Engineer: The target is a DUF4406 domain-containing protein from Actinomyces.

Target sequence: MRLYIAGPITGTDDFQAAFSNAAKDLREAGYDVRNPAAISPDAAMEKRRPRDTSWQMWMRVTTAMLATCDGVALLPGWRASRGAMVEADWAEAIGLPVMEIDDWLEERRYA

Starting antibody Fv, numbered sequentially along each chain: VH: EVQLVESGGGLIQPGGSLRLSCAASGLTLNGFRLSWVRQAPGKGLEWVSVIIINGVAFYADSVKGRFTISRDNSKNTLYLQMNSLRAEDTAVYYCARYLYRGVSWGQGTLVTVSS VL: DIQMTQSPSSLSASVGDRVTITCQASQDVSYRLNWYQQKPGKAPKLLIYDMDQLATGVPSRFSGSGSGTDFTFTISSLQPEDIATYYCQQLYRYPWTFGQGTRLEIK

Co-folded model of the target and the binder:
Amino acid sequence: MRLYIAGPITGTDDFQAAFSNAAKDLREAGYDVRNPAAISPDAAMEKRRPRDTSWQMWMRVTTAMLATCDGVALLPGWRASRGAMVEADWAEAIGLPVMEIDDWLEERRYA
Amino acid sequence: EVQLVESGGGLIQPGGSLRLSCAASGLTLNGFRLSWVRQAPGKGLEWVSVIIINGVAFYADSVKGRFTISRDNSKNTLYLQMNSLRAEDTAVYYCARYLYRGVSWGQGTLVTVSS
Amino acid sequence: DIQMTQSPSSLSASVGDRVTITCQASQDVSYRLNWYQQKPGKAPKLLIYDMDQLATGVPSRFSGSGSGTDFTFTISSLQPEDIATYYCQQLYRYPWTFGQGTRLEIK
């Protein structure tokens, strides 16, 4: 089962650590994980369309990653993140499970 | 609009069995945690059972060994198999679906266990 | 099991009053606490989830706060339609226990 990690990036100091720690915990629990915070800015810029804002470019890149996933794992603070809210709503709209990190870990604890 | 509709309640004698159904429309039950909650007449809410996404179930002590929660994703329906019914199992039974932003409730089905 | 103790068991207040109901958990339940409103003959309705999050379509006069074991539900200005029984529920550990309820009436 492949999980996409959603949470605050813009305006959040040290967001890489929060995403990396969550990815580690989920992988140790046996999930396949896609971490959008690990996407190289240079690799993302190579795919930027000529008229995209920075936000549009990042949303395209991260949504493409999300589309390959089977569920969404929400970081603490996700309610303050517009991007995470969009990702969670998109996943729910197509019937993918959306839960916080601790709930995903609980699923494996009893599996 | 999410709708959960319980059915299968009725009058049964002690020691009998009933199977409750909770049919969902406007949503899928697959990918969500689902529970049964009951309320005896004039009393408070009592959590009965949950089934988590991987299919593992948990039960209140008062119903362990007698009740079984299950889900049929092809029919978009949650079930509660109730065996060895007792008078204290008399209640309105609600199903509930848990979301990252809330909980959806059905309208309930009455189970009466009486001689 | 985690015991949830609601206070008070019943309450009378006037329209416009601030109403406060408390819920105490016997163990830490983090933020995993919901508040429900139930009117006679009806299913429970979610008002507050995850301690302090207002459910969709719920009026802003309802609020929640708390810390781990001590939780507070507030109606900032009581309205006639708020006559109901209110329940807390912890969703941190199975069984997901409810408080015993608080019956709210208008003077």

Analyst: All structures and binding outcomes here come from computation, not measurement.

Engineer: Consider VH R101Y. Does it raise, lower, or preserve binding to the target?

Analyst: It lowers predicted binding sharply. In the parent sequence, this CDR-H3 arginine forms a salt bridge with D89 on a target helix. Tyrosine has no positive charge to offer, which may explain the loss, but the variant cannot be placed reliably enough to read its contacts. We keep R101.

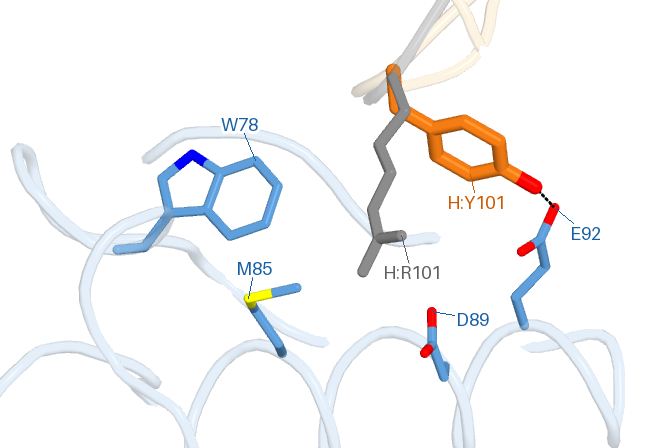
VH R101Y near target W78, M85, D89 and E92, with the old side chain gray, the new one orange and target residues blue. In every panel, a dashed line is a polar contact in that particular model; the text goes by what most predictions agree on, which may be fewer bonds.

Engineer: How does VH I53A together with VL Y94R look for binding?

Analyst: Very poor; predicted binding deteriorates badly. VH I53, in CDR-H2, rests against target M99 and E107 and hydrogen-bonds to E107 through its backbone. VL Y94, in CDR-L3, lies against target E106 and hydrogen-bonds to it. Alanine removes hydrophobic bulk and arginine replaces a flat ring, but with the binding position uncertain and both changes made together, neither can be singled out. Both are dropped.

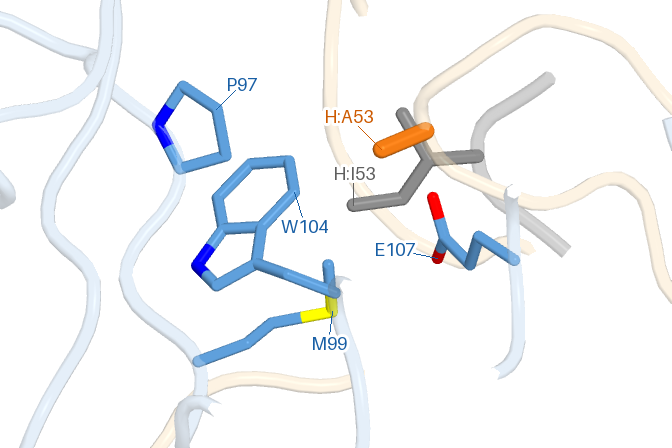
VH I53A beside target P97, M99, W104 and E107.

Engineer: Tell me whether VH R101D affects how the binder binds the target.

Analyst: It seems to: predicted binding weakens greatly. Aspartate puts a negative charge where arginine pairs with target D89. Repulsion is plausible, though no dependable structure emerges to show it. Since neutral tyrosine also fails, losing the salt bridge may be damaging enough. Arginine stays.

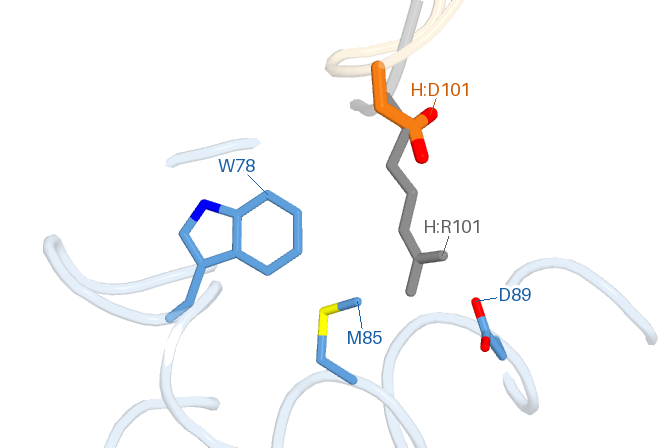
VH R101D laid onto the parent's pose, with target W78, M85 and D89.

Engineer: Give a verdict on VH I52Y: tighter, looser, or same binding?

Analyst: Looser, by prediction. This CDR-H2 isoleucine touches target E107 and Y110. Tyrosine keeps the E107 contact, leaves Y110 and reaches target E106, packing against it and forming a hydrogen bond. Meanwhile VL Y94 loses its own hydrogen bond to E106, so the new bond may merely displace an existing one. The parent sequence stands.

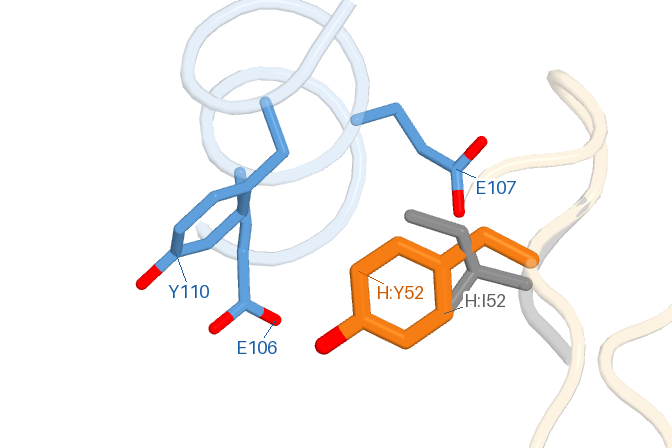
VH I52Y with target E106, E107 and Y110.

Engineer: Does VH I52F disrupt the binder's association with the target?

Analyst: No, association is predicted to improve. Like tyrosine, phenylalanine trades the target Y110 contact for E106 while staying against E107. It has no hydroxyl, though, and VL Y94 keeps its hydrogen bond. The comparison suggests that a ring fits along these glutamate side chains and that tyrosine's hydroxyl is the liability. F52 enters the parent sequence.

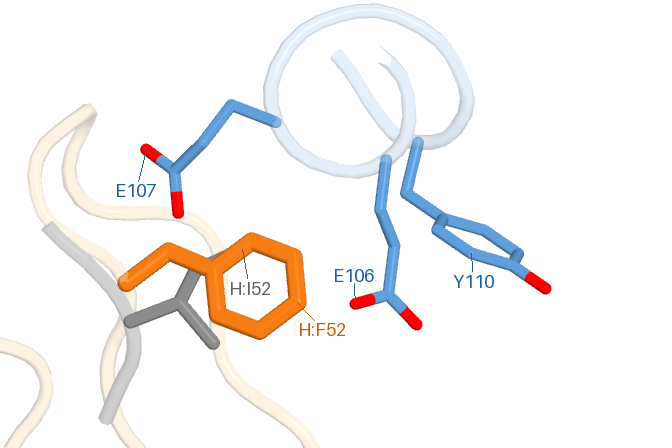
VH I52F with target E106, E107 and Y110.

Engineer: With F52 in place, does VH R101Y do anything to binding at all?

Analyst: Yes, it weakens predicted binding. This time the tyrosine can be placed: it lies against target E92 and hydrogen-bonds to it, while the salt bridge to D89 is gone. A neutral hydrogen bond appears to be a poor substitute for a charge pair on this acidic helix. We keep R101.

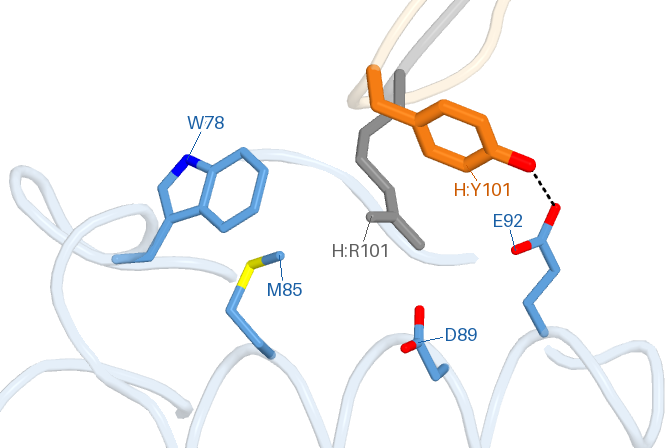
VH R101Y in the F52 background, with target W78, M85, D89 and E92.

Engineer: Consider VH L99M. Does it raise, lower, or preserve binding?

Analyst: It roughly preserves predicted binding. Leucine and methionine alike only graze target E92 from this CDR-H3 position. Neighboring VH Y100 loses a hydrogen bond to E92 at no evident cost, which hints that the bond contributes little. The change is not kept.

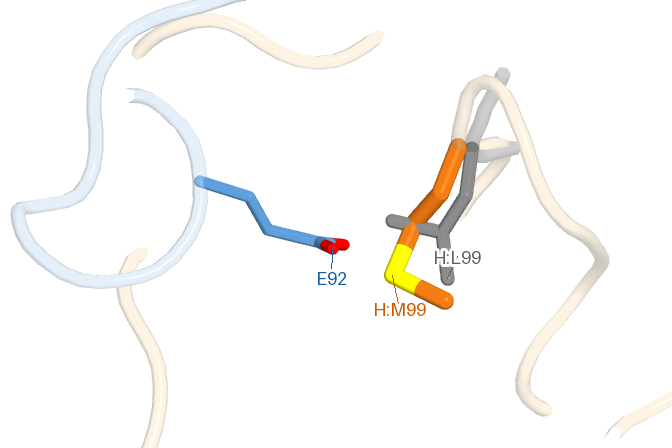
VH L99M near target E92.

Engineer: How does VH F52L with VH Y100I look for binding?

Analyst: Promising: predicted binding improves. At VH 52, leucine keeps the target E107 contact and gives up E106. In CDR-H3, Y100 sits against target L74, W78, A88, E92 and V98, hydrogen-bonding to D89 and E92. Isoleucine retains that packing except for A88 and bonds to E92 through its backbone. VH R101 also gains contact with target M85.

That patch is largely hydrophobic, so an aliphatic side chain may suit it without needing a hydroxyl. The changes come together, however, so neither gets the credit alone. Both join the parent sequence.

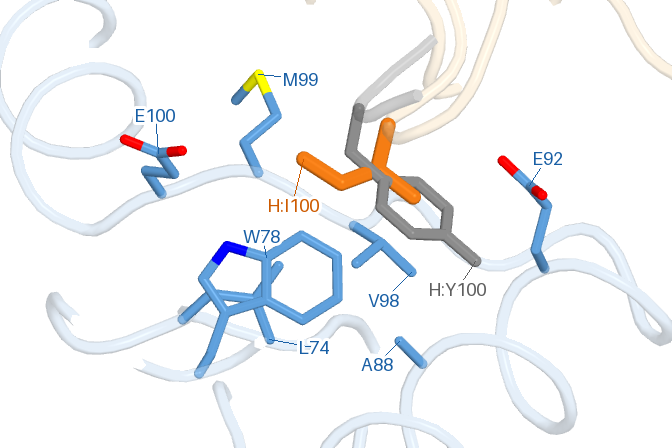
VH Y100I among target L74, W78, A88, E92, V98, M99 and E100.

Engineer: Tell me whether VH I53V affects how the binder binds the target.

Analyst: It doesn't appear to, in the predictions. Valine, shorter by a carbon, loses the contact isoleucine now has with target W104. It still touches M99 and E107 and keeps the backbone hydrogen bond to E107, while VH T28 settles against target G95. A smaller branched side chain seems adequate, but with no gain, I53 stays.

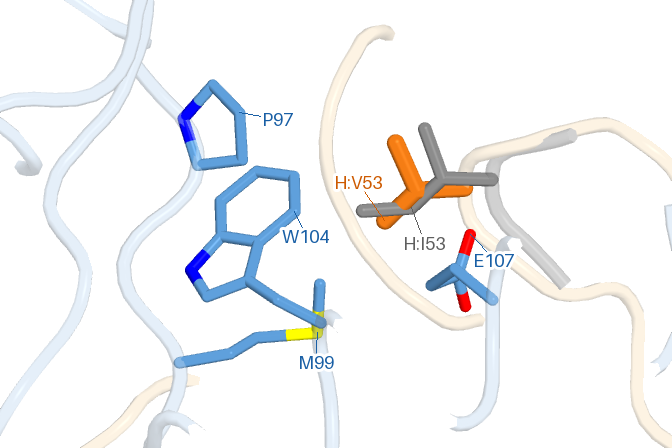
VH I53V with target P97, M99, W104 and E107.

Engineer: Give a verdict on VH T28I: tighter, looser, or same?

Analyst: About the same, as computed. This CDR-H1 threonine only brushes G95 in a target loop, and isoleucine does likewise. At the rim of the interface, the added hydrophobic surface probably has little to bury against. We keep T28.

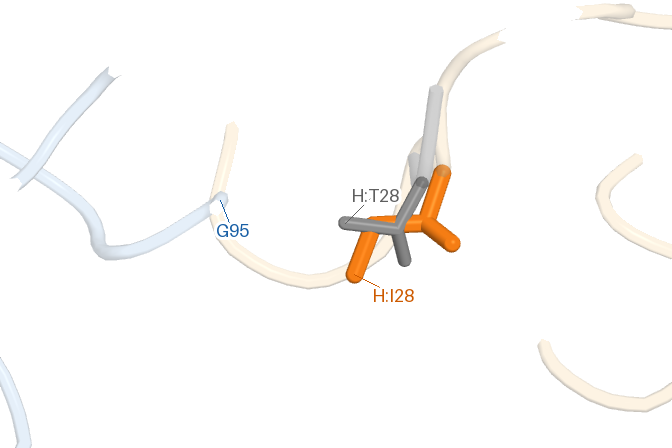
VH T28I near target G95.

Engineer: Does VH R33I with VH I53P disrupt association with the target?

Analyst: Yes, predicted association is severely disrupted. R33, in CDR-H1, forms salt bridges with target D103, E106 and E107, hydrogen-bonds to the D103 backbone and touches M99. Isoleucine keeps only the M99 contact. Proline at VH 53 touches target P97 and M99 but loses W104 and E107, and it has no backbone NH to donate.

The binder shifts. VH L52 loses its packing on E107, and VH N54 its hydrogen bonds there. VH V56 and F58 meet target E106 and R109 respectively, and VL R32 ends up near the like-charged target R108. Either change could plausibly loosen the hold on this acidic helix, and both are discarded.

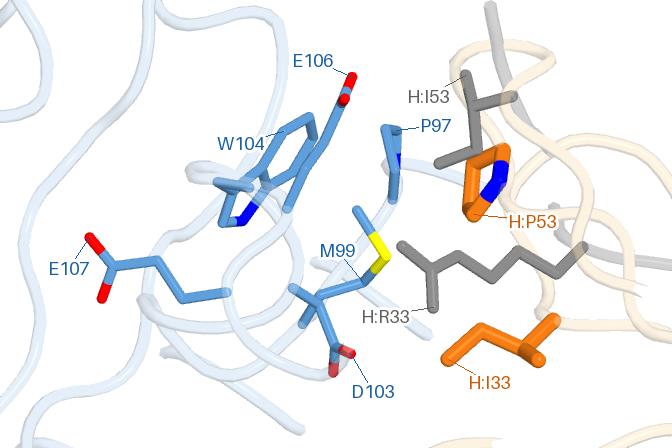
VH I53P and R33I with target P97, M99, D103, W104, E106 and E107.

Engineer: Does VH R33H with VL Y31K do anything to binding at all?

Analyst: Yes, it weakens predicted binding. Histidine touches and hydrogen-bonds to target E107, but it is shorter than arginine and mostly uncharged, and the salt bridges vanish. In CDR-L1, VL Y31 hydrogen-bonds to target E100, whereas lysine finds no lasting partner despite its complementary charge. VH I53 also loses its packing on target W104 and E107, and VL Y94 gives up its E106 hydrogen bond while gaining contact with Y110. The lost salt bridges are a likely cause, though the pairing prevents a firm assignment. Neither change is kept.

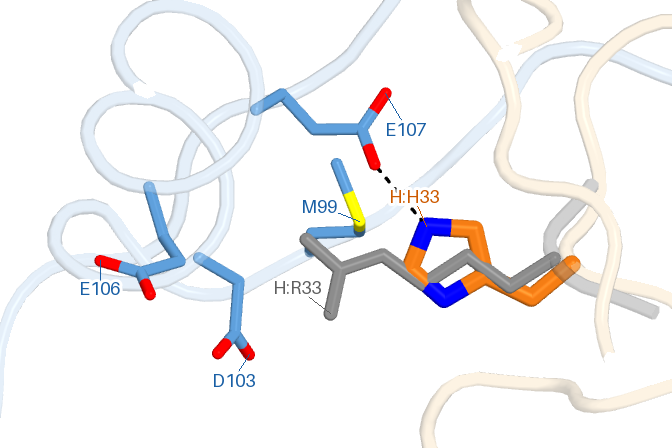
VH R33H with target M99, D103, E106 and E107.

Engineer: Consider VH G31A. Does it raise, lower, or preserve binding?

Analyst: It raises predicted binding. Glycine in CDR-H1 hardly reaches P97 in the target loop, while alanine packs against it. The methyl group probably fills a small gap beside the proline ring and may also steady the CDR. The gain comes even though VH I53 loses target W104 and VH I100 loses its backbone hydrogen bond to E92. A31 joins the parent sequence.

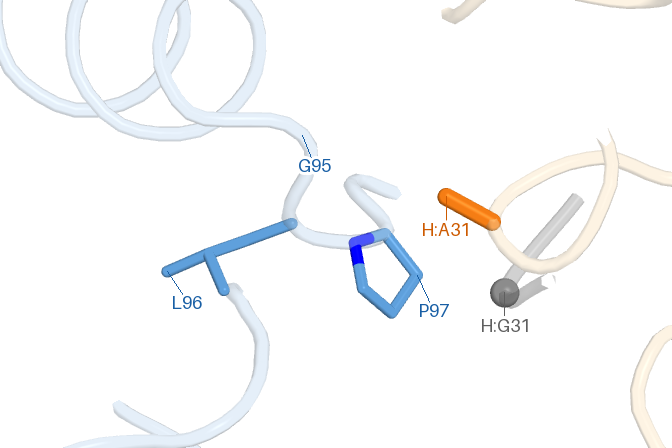
VH G31A beside target G95, L96 and P97.

Engineer: How does VH I53V look for binding now that A31 is present?

Analyst: Unremarkable, with predicted binding essentially unchanged. Valine trades packing on target E107 for P97, while keeping M99 and the backbone hydrogen bond to E107. Those retained contacts are common to both valine variants, so they may be what matters here. I53 remains.

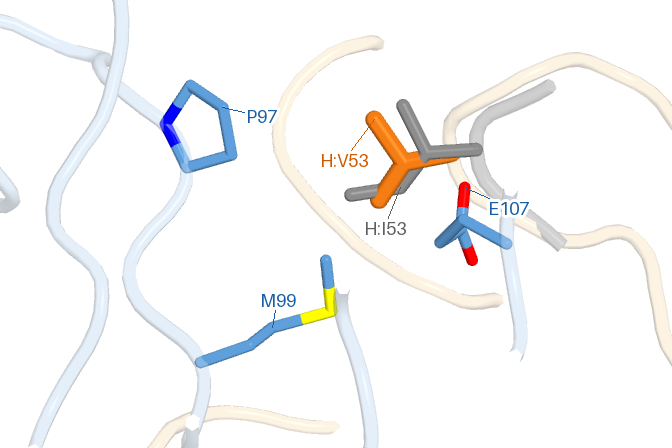
VH I53V in the A31 background, with target P97, M99 and E107.

Engineer: Tell me whether VH T28R with VH V56I affects how the binder binds the target.

Analyst: It doesn't appear to; predicted binding is about level. Arginine at VH 28 makes no stable contact where threonine skims target G95. In CDR-H2, isoleucine rests on target Y110 just as valine does. Neither finds a new partner, which fits the outcome, and the parent sequence stands.

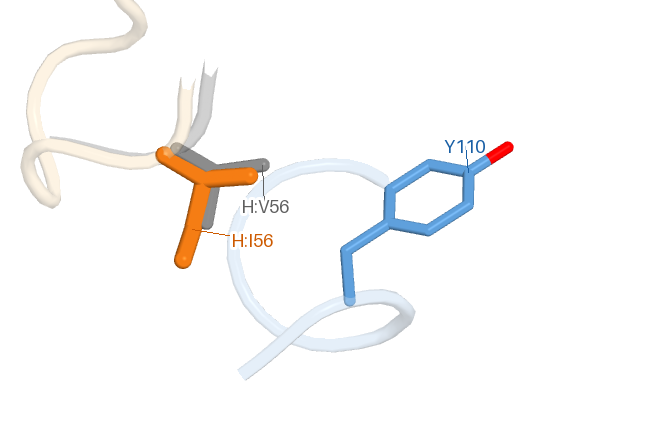
VH V56I beside target Y110.

Engineer: Which design comes out best overall?

Analyst: The one carrying VH G31A, I52L and Y100I, with VL unchanged. It is predicted to bind far better than the starting design, and its interface is modelled with confidence.

Final sequence: VH: EVQLVESGGGLIQPGGSLRLSCAASGLTLNAFRLSWVRQAPGKGLEWVSVILINGVAFYADSVKGRFTISRDNSKNTLYLQMNSLRAEDTAVYYCARYLIRGVSWGQGTLVTVSS VL: DIQMTQSPSSLSASVGDRVTITCQASQDVSYRLNWYQQKPGKAPKLLIYDMDQLATGVPSRFSGSGSGTDFTFTISSLQPEDIATYYCQQLYRYPWTFGQGTRLEIK

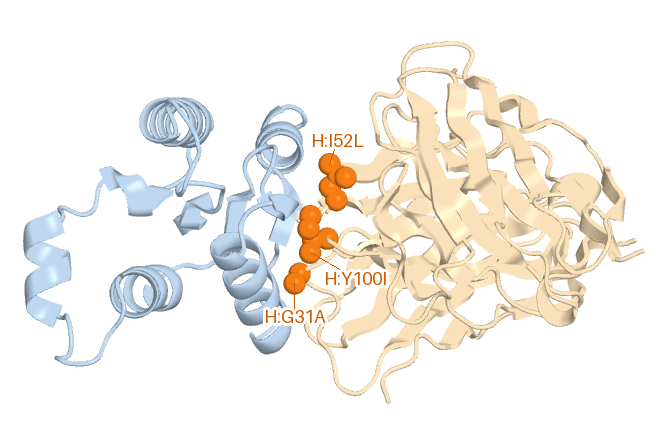
The final complex, with the target pale blue, the binder pale orange and the side chains that differ from the start shown as orange spheres.

Engineer: What does this target want from a binder?

Analyst: The predictions favor arginines facing its acidic residues: VH R33 against D103, E106 and E107, and VH R101 against D89. VL R32 also pairs with target E100 and D103, and VL D50 with target R79, though neither is varied here. Hydrogen bonds from the VH 53 backbone and VH N54 hold target E107, while VL Y31 and Y94 bond to E100 and E106.

Around these, the predictions favor nonpolar side chains: alanine at VH 31 against target P97, isoleucine or valine at VH 53 against M99, and leucine at VH 52 against E107, combined with isoleucine at VH 100 on L74, W78, V98 and M99. VH V56 and F58 cover target Y110, and the substitutions tried at VH 28, 56 and 99 make little difference.

They disfavor replacing VH R101 or putting a tyrosine hydroxyl at VH 52. Replacing VH R33, placing alanine or proline at VH 53, and swapping VL Y31 or Y94 for a basic residue also look risky, though that evidence comes only from paired changes.